# Changes to a minibinder against a DUF2344 protein

The target was a DUF2344 domain-containing protein from Eubacteriales.

Target sequence: MTEKNIRAPEPRVVRLKFIKVGALQYISHLDLQRTMARVLARSRIPVWYTEGFNPHIKLVFAAPLAVGVESVCEFLDIRVTGEIPCGEIVRRLNDELTDELRVVEAYYPDTKFSEIAAADYVYKIKTAGAGEELASKIKKYLTTPPVMVTRKTKSGEQEIDIAKIISRLEVSFSEAEGIVEMSARLPAGSSLSISPELPIDALRAGGLILAGDITEEGYSILRTRLLFADGREFW

Starting binder: MKFSADEYELMSEISEKALKDEEYAKKAIDAAGIDDDDLLSDEAKEIKKKMRKKGFTPKQLAAFAMALYRYYYLYYRD

Structure prediction before any mutation:
């Protein structure tokens, strides 16, 4: 007997904020969805299952995270049918997860994922010639239109001017790490979402980074914030 | 660590198959994580051959092996 009868408590939406870093950056969004469903089932949190012949846990993710991108600001909505404190939800999930895929908070949301408009990213770039001069060149290059890159969409290829799209661009050299650090804000909404790889593609095409030995050079991308259209941090 | 677009495509194919078949998942982990090919099953050798053809470096293989192992642990644990 399912909990669909009139005496069952109405499910409440609980929003989970989680991180996905390290080795797990290399699994797909679909694989993440399947894994989270299994983890939720093992955790014995009283989650709501869809009705019908093939019940499953309803999972709603905020914005897909591209393979190879780390994040400290992922969001997942689940529905909970029983009385369980949000702190206990976090504890039970983290008992079944790892430090690379870990829930940092749970709460009852009053916003919709459709309100997300942008994302902030931090880049660490290990490249030949890293230094203050290169950091300055990168900043100038990405802020001086036009900088054309090709973006793949479901309907085909599209050329865009990434210099007109990037906002909040900062670029610096970290002497401690010997790398160029970059932060940028990119559209991440339902009507326009820009891959965080495109600024890297632009810099490569301009000959500024990653032209040397692939075994010595590399980069990482970390999504640090999701944002409303007005620039407030999404929660 | 980064991978090319062709490398990510193959990684996605391998991980999707691994979700559907626990025995395949074990072989994929071995293919990426075991250096000595003589220790690999025939199927794991074929998986590793595909990755080498795409140009995976030893460091890339190790990173992917860790990803597959964590994924297997999270998905198939009892």

All structures and outcomes were computed, and none was confirmed by experiment.

## Design 1: Met66 to Tyr

Met66, in binder helix 4, only grazed target Ala23. Next to the parent, here the starting binder, the Tyr variant was predicted to bind worse. It could not be placed reliably on the target; the ring may have been too bulky for this spot.

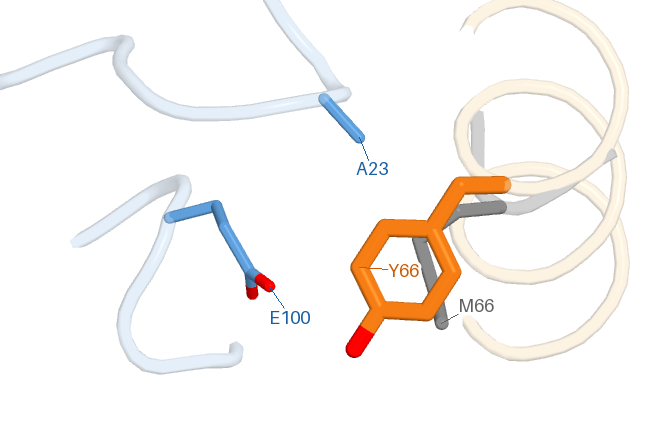
Met66 to Tyr near target Ala23 and Glu100, with the old side chain gray, the new one orange and target residues blue. Dashes in these pictures mark polar contacts in a single prediction; a bond that most other predictions lack is treated as absent in the text.

## Design 2: Leu74 to Glu

Leu74, in helix 4, sat against target Leu24, Thr35, Leu97 and Thr98, and its backbone hydrogen-bonded to target Arg42. With Glu, predicted binding was far looser. No dependable pose emerged, probably because burying a carboxylate in this largely nonpolar pocket was costly.

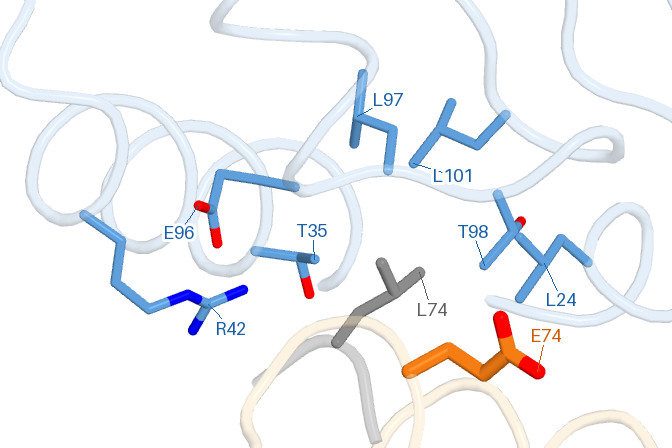
Leu74 to Glu, overlaid on the parent's pose, with target Leu24, Thr35, Leu97 and Thr98.

## Design 3: Phe3 to Asn and Leu19 to Phe

Phe3, in the binder's N-terminal loop, rested on target Tyr26, while Leu19 in helix 1 lay against target Asp31 and Arg34. The modelled interface was worse than the parent's. The pose was uncertain, so lost aromatic packing at position 3 and crowding at 19 both remained possible causes.

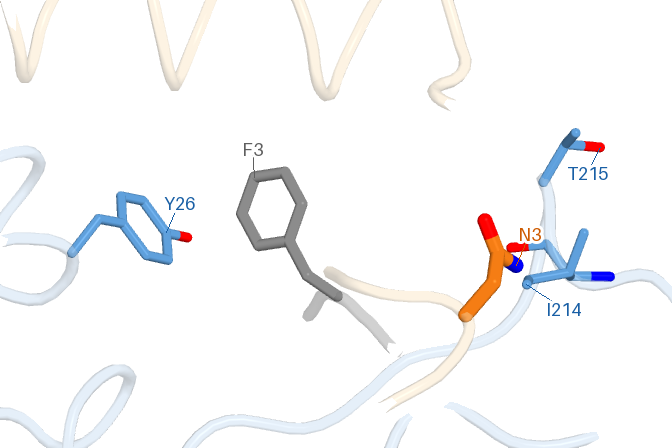
Phe3 to Asn, overlaid on the parent's pose, with target Tyr26, Ile214 and Thr215.

## Design 4: Lys20 to Asp

Lys20, in helix 1, had no persistent contact with the target. In silico, Asp raised affinity, and this design became the parent. Asp20 formed a salt bridge with target Arg34, which apparently outweighed a lost hydrogen bond between binder Arg77 and the backbone of target Glu96.

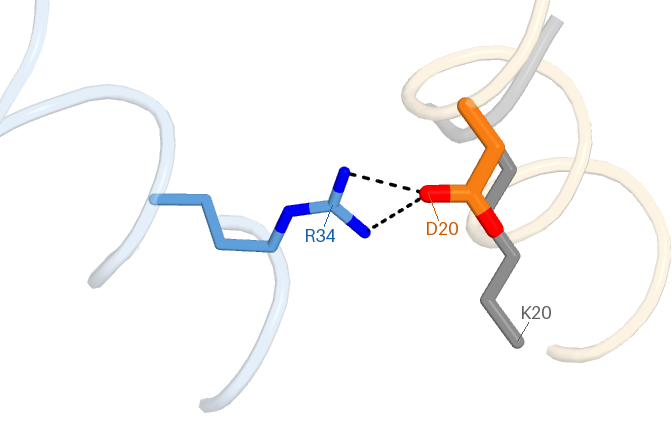
Lys20 to Asp beside target Arg34.

## Design 5: Glu16 to Ser

Glu16, in helix 1, held its negative charge close to target Asp31. Placed in the parent, Ser shifted predicted binding favorably and was kept. Its backbone hydrogen-bonded to target Asp31 and Arg34, and binder Ala67 gained contact with target Ile27. Removing the repulsion probably let the helix settle.

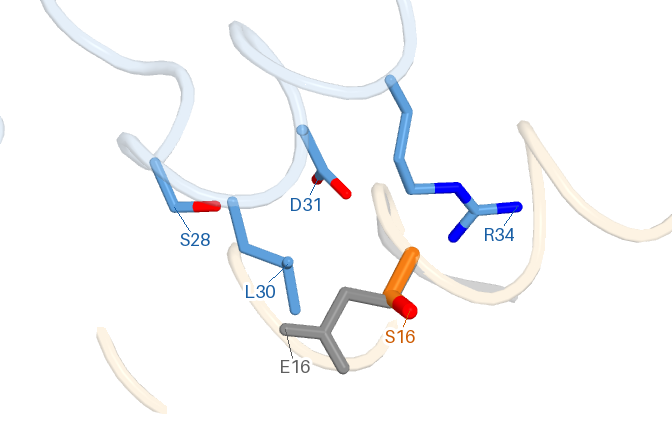
Glu16 to Ser with target Ser28, Leu30, Asp31 and Arg34.

## Design 6: Tyr8 to His

Tyr8, in helix 1, leaned on target Val67. Compared with the parent, the His variant was predicted to bind worse. His still reached target Val67, but its smaller, more polar ring may have covered that hydrophobic side chain less well.

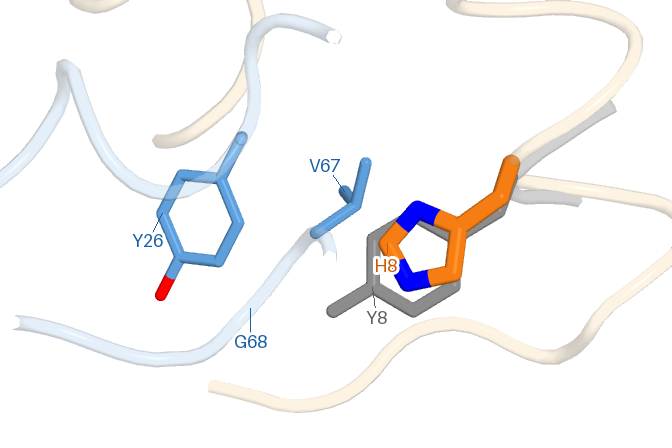
Tyr8 to His with target Tyr26, Val67 and Gly68.

## Design 7: Leu19 to Trp

Binder Leu19 touched target Asp31 and Arg34, with a backbone hydrogen bond to the latter. With Trp, the binder was expected to hold far more loosely. Of those contacts, only packing against Arg34 survived, and binder Asp20 lost its salt bridge. Binder Tyr75 also left target Thr35, suggesting that the large indole disturbed its neighbors.

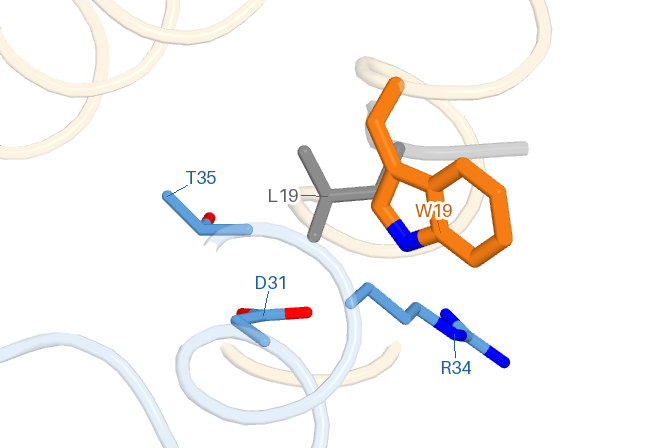
Leu19 to Trp with target Asp31, Arg34 and Thr35.

## Design 8: Tyr8 to Leu and Arg77 to Lys

Binder Tyr8 contacted target Val67. Arg77, in the C-terminal loop, formed a salt bridge with target Glu96, bonded to the backbone of target Asp95 and lay against the like-charged target Arg42. The computed interface came out worse than the parent's.

Leu8 still met target Val67, and Lys77 kept the salt bridge but lost a backbone hydrogen bond to target Arg42. Binder Ala67 lost contact with target Ala23. Design 6 made the loss of Tyr8 a plausible cause, though neither change was tested alone.

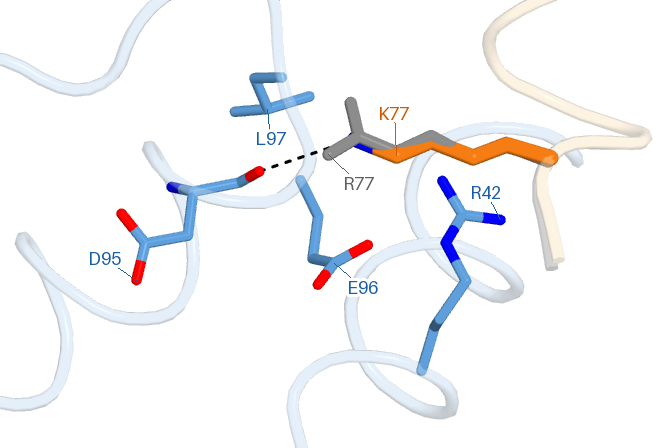
Arg77 to Lys with target Arg42, Asp95 and Glu96.

## Design 9: Met66 to Leu

In this parent, binder Met66 rested against target Ala23. In silico, Leu left affinity about the same, and Met stayed. Leu preserved the contact, although binder Arg77 lost its backbone bond to target Arg42. The position seemed to suit a medium aliphatic side chain better than Tyr.

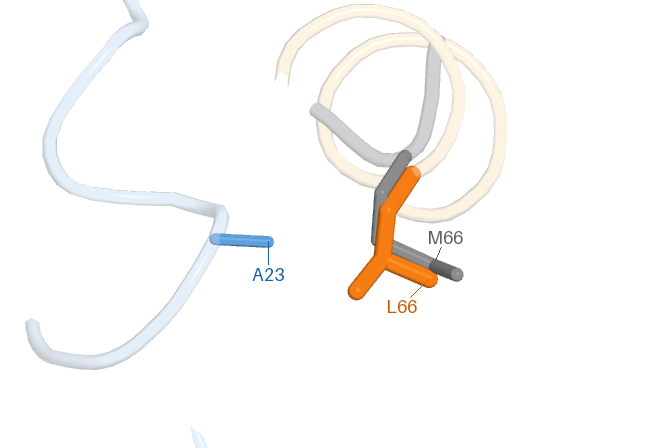
Met66 to Leu beside target Ala23.

## Design 10: Ser16 to Tyr and Tyr75 to Asp

The backbone of binder Ser16 bonded to target Asp31 and Arg34. Tyr75, in helix 4, lay across target Arg34, Thr35 and Arg38. Together, the changes shifted predicted binding sharply for the worse. No reliable pose was found. Crowding at 16 or loss of the ring's broad packing surface at 75 could each have contributed.

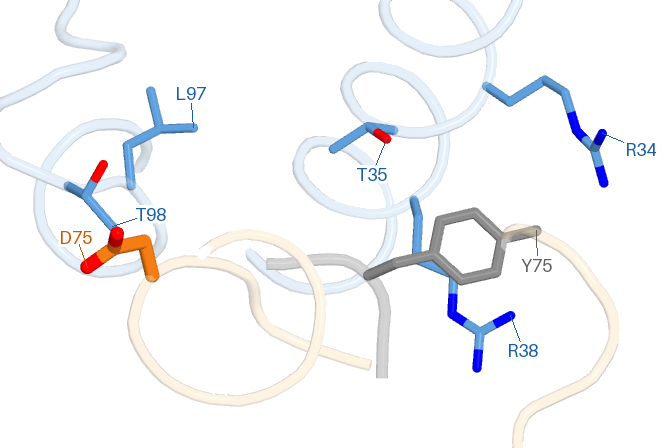
Tyr75 to Asp, overlaid on the parent's pose, with target Arg34, Thr35 and Arg38.

## Design 11: Leu19 to Ile

Binder Leu19 sat against target Asp31 and Arg34. Next to the parent, the Ile variant bound worse in the prediction. Ile touched both residues, but binder positions 16 and 19 lost their backbone hydrogen bonds to target Arg34. Branching nearer the backbone may have altered how the helix was seated.

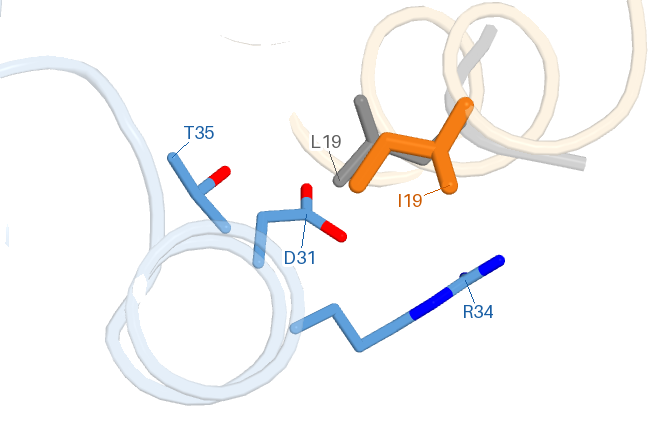
Leu19 to Ile with target Asp31, Arg34 and Thr35.

## Design 12: Met11 to Val

Met11, in helix 1, just brushed target Tyr26. With Val, modelled binding was looser. The light contact remained, but binder Ser15 lost its hydrogen bond to target Asp31. Val is shorter and less favorable in helices, so the effect may have been indirect.

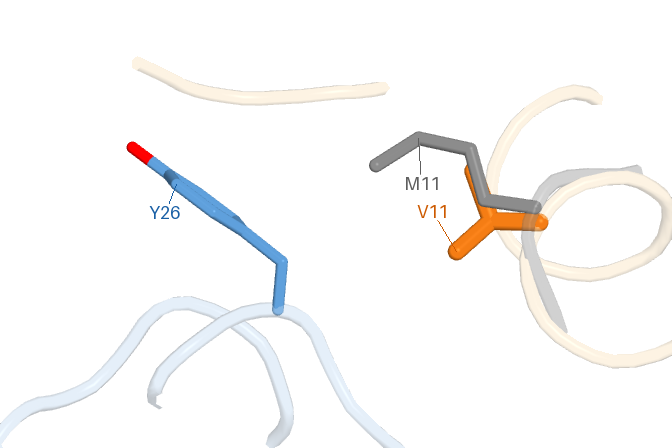
Met11 to Val beside target Tyr26.

## Design 13: Lys2 to Arg and Phe3 to Ile

Lys2, in the N-terminal loop, had three target partners: a salt bridge to Glu197, a hydrogen bond to the Gly68 backbone and packing against Tyr219. Binder Phe3 touched target Tyr26. The predicted interface was far worse than the parent's.

Arg2 kept the packing, lost both polar contacts and approached the positive target Arg204, while Ile3 still met target Tyr26. Charge repulsion and loss of the ring were both plausible costs, but they could not be separated.

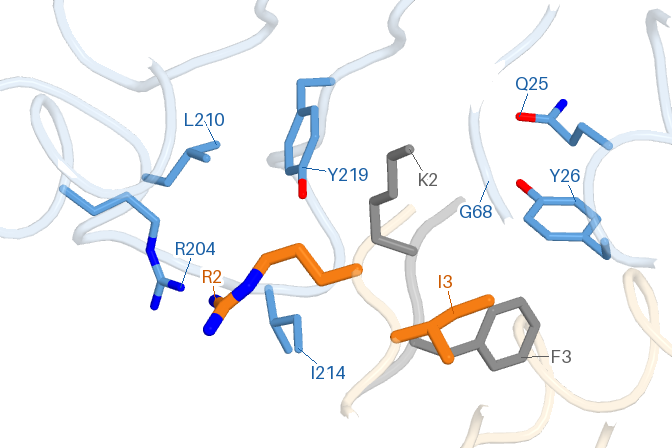
Lys2 to Arg and Phe3 to Ile with target Tyr26, Gly68, Arg204 and Tyr219.

## Design 14: Met1 to Tyr

Binder Met1 hydrogen-bonded to target Tyr26 through its backbone. In silico, Tyr lowered affinity. The bond persisted, and the contacts did not explain the result.

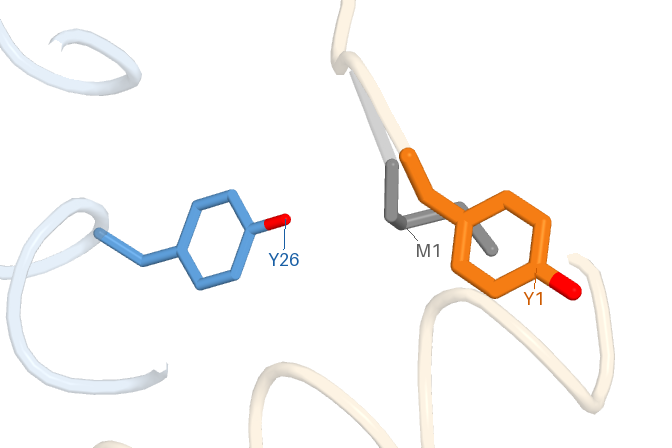
Met1 to Tyr beside target Tyr26.

## Design 15: Met1 to Pro and Arg70 to Ile

Binder Met1 made its backbone bond to target Tyr26. Arg70, in helix 4, touched target Leu24 and formed a salt bridge with target Glu100. Placed in the parent, the pair left predicted binding about where it was and was not kept.

Pro1 retained the bond, and Ile70 packed against target Leu24 and Glu100. Binder Tyr8 and Tyr71 gained hydrogen bonds to the target backbone, perhaps offsetting the loss of the salt bridge and of binder Ser16's bond to target Arg34.

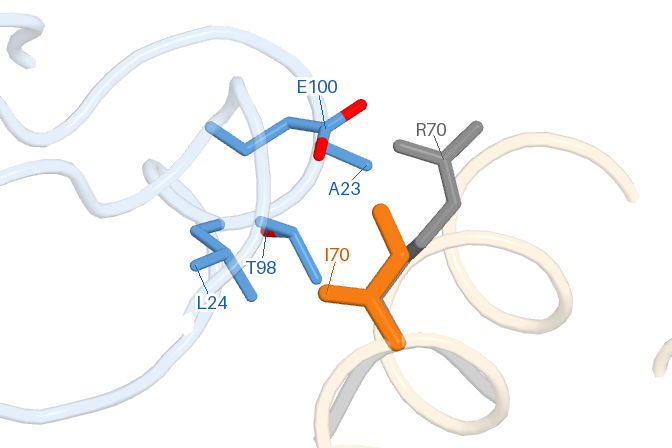
Arg70 to Ile with target Ala23, Leu24, Thr98 and Glu100.

## Design 16: Lys2 to Tyr

Binder Lys2 still engaged target Gly68, Glu197 and Tyr219. Relative to the parent, the Tyr variant was predicted to bind better, and it was carried forward. The ring lay among target Arg204, Leu210, Ile214, Glu217, Gly218 and Tyr219, and binder Met1 gained a backbone-to-backbone hydrogen bond with target Glu217. Broad packing on this partly hydrophobic patch was probably worth more than the lysine's polar contacts.

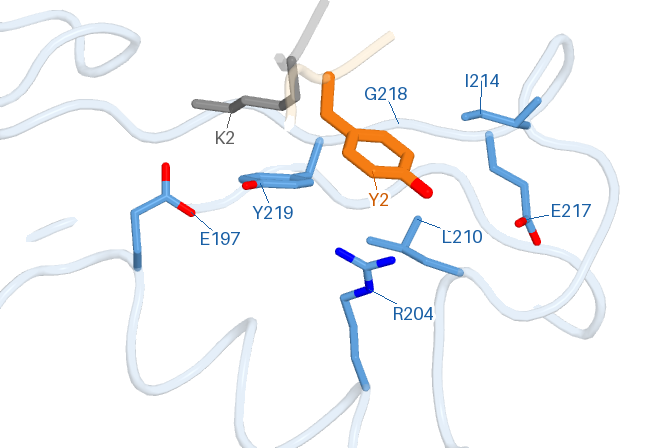
Lys2 to Tyr with target Glu197, Arg204, Leu210, Ile214 and Tyr219.

## Design 17: Tyr71 to Leu and Arg77 to Lys

Tyr71, in helix 4, touched target Ile27, Asp31 and Thr35 and bonded to the Asp31 backbone. Binder Arg77 contacted target Arg42, Asp95 and Glu96. With both changes, predicted binding was tighter, and both were kept.

Leu71 touched only target Ile27, and binder Ser16 lost its bond to target Asp31. Lys77 kept the arginine's partners without the close like-charge approach to target Arg42. Less repulsion or an easier fit at 71 may have helped. Lys77 had also appeared in the less favorable design 8, and neither change could be credited alone.

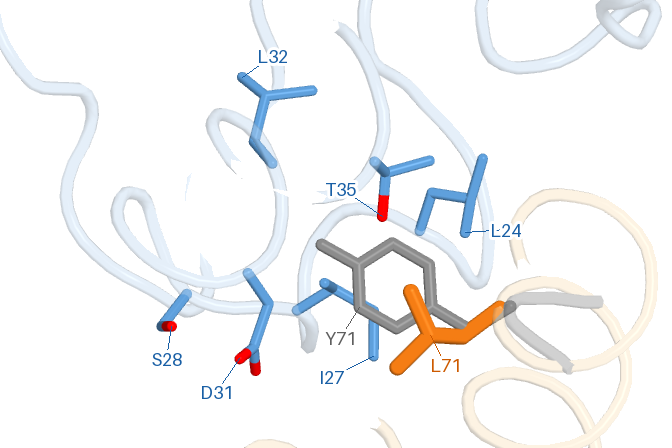
Tyr71 to Leu with target Ile27, Asp31 and Thr35.

## Design 18: Leu74 to Met

Binder Leu74 occupied the pocket formed by target Leu24, Thr35, Leu97 and Thr98. The computed interface with Met was about equal to the parent's, so Leu stayed. Met kept those contacts and also reached target Leu101. Set beside the Glu result, this suggested that hydrophobic character mattered more here than exact shape.

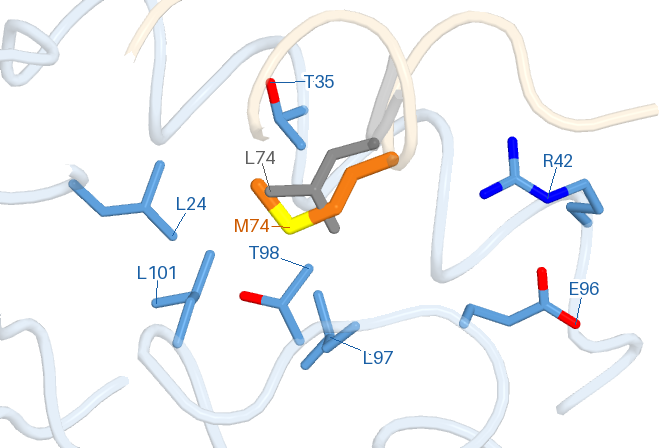
Leu74 to Met with target Leu24, Thr35, Leu97, Thr98 and Leu101.

## The final design

Design 17 was the best overall, with predicted binding far better than that of the start. It carried Lys2 to Tyr, Glu16 to Ser, Lys20 to Asp, Tyr71 to Leu and Arg77 to Lys.

Final binder: MYFSADEYELMSEISSKALDDEEYAKKAIDAAGIDDDDLLSDEAKEIKKKMRKKGFTPKQLAAFAMALYRLYYLYYKD

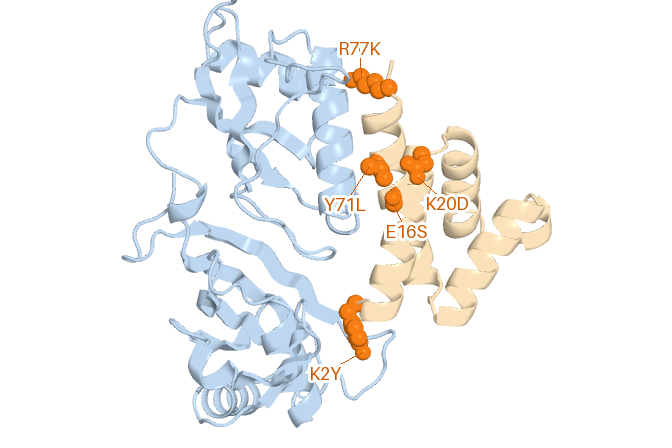
The final complex, with the target pale blue, the binder pale orange and side chains that differ from the start as orange spheres.

## What the predictions favored

In the binder's N-terminal loop, the predictions favored Tyr2 on the patch around target Leu210, Ile214 and Tyr219. In helix 1, they favored complementing the target's charges, with a small neutral residue at 16 near target Asp31 and an acid at 20 facing target Arg34. Tyr8, Met11 and Leu19 outperformed the replacements tried.

In helix 4, position 74 called for a hydrophobic side chain such as Leu or Met, and 66 accepted the same two. Leu71 and Lys77 were favored as a pair. Phe3 on target Tyr26 and Tyr75 across target Arg34 and Arg38 looked worth keeping, although neither was changed alone.

The choices to avoid on the binder were an acid at 16 or 74, Tyr at 1 or 66, smaller side chains at 8, β-branching at 11 or 19, and a bulky ring at 19.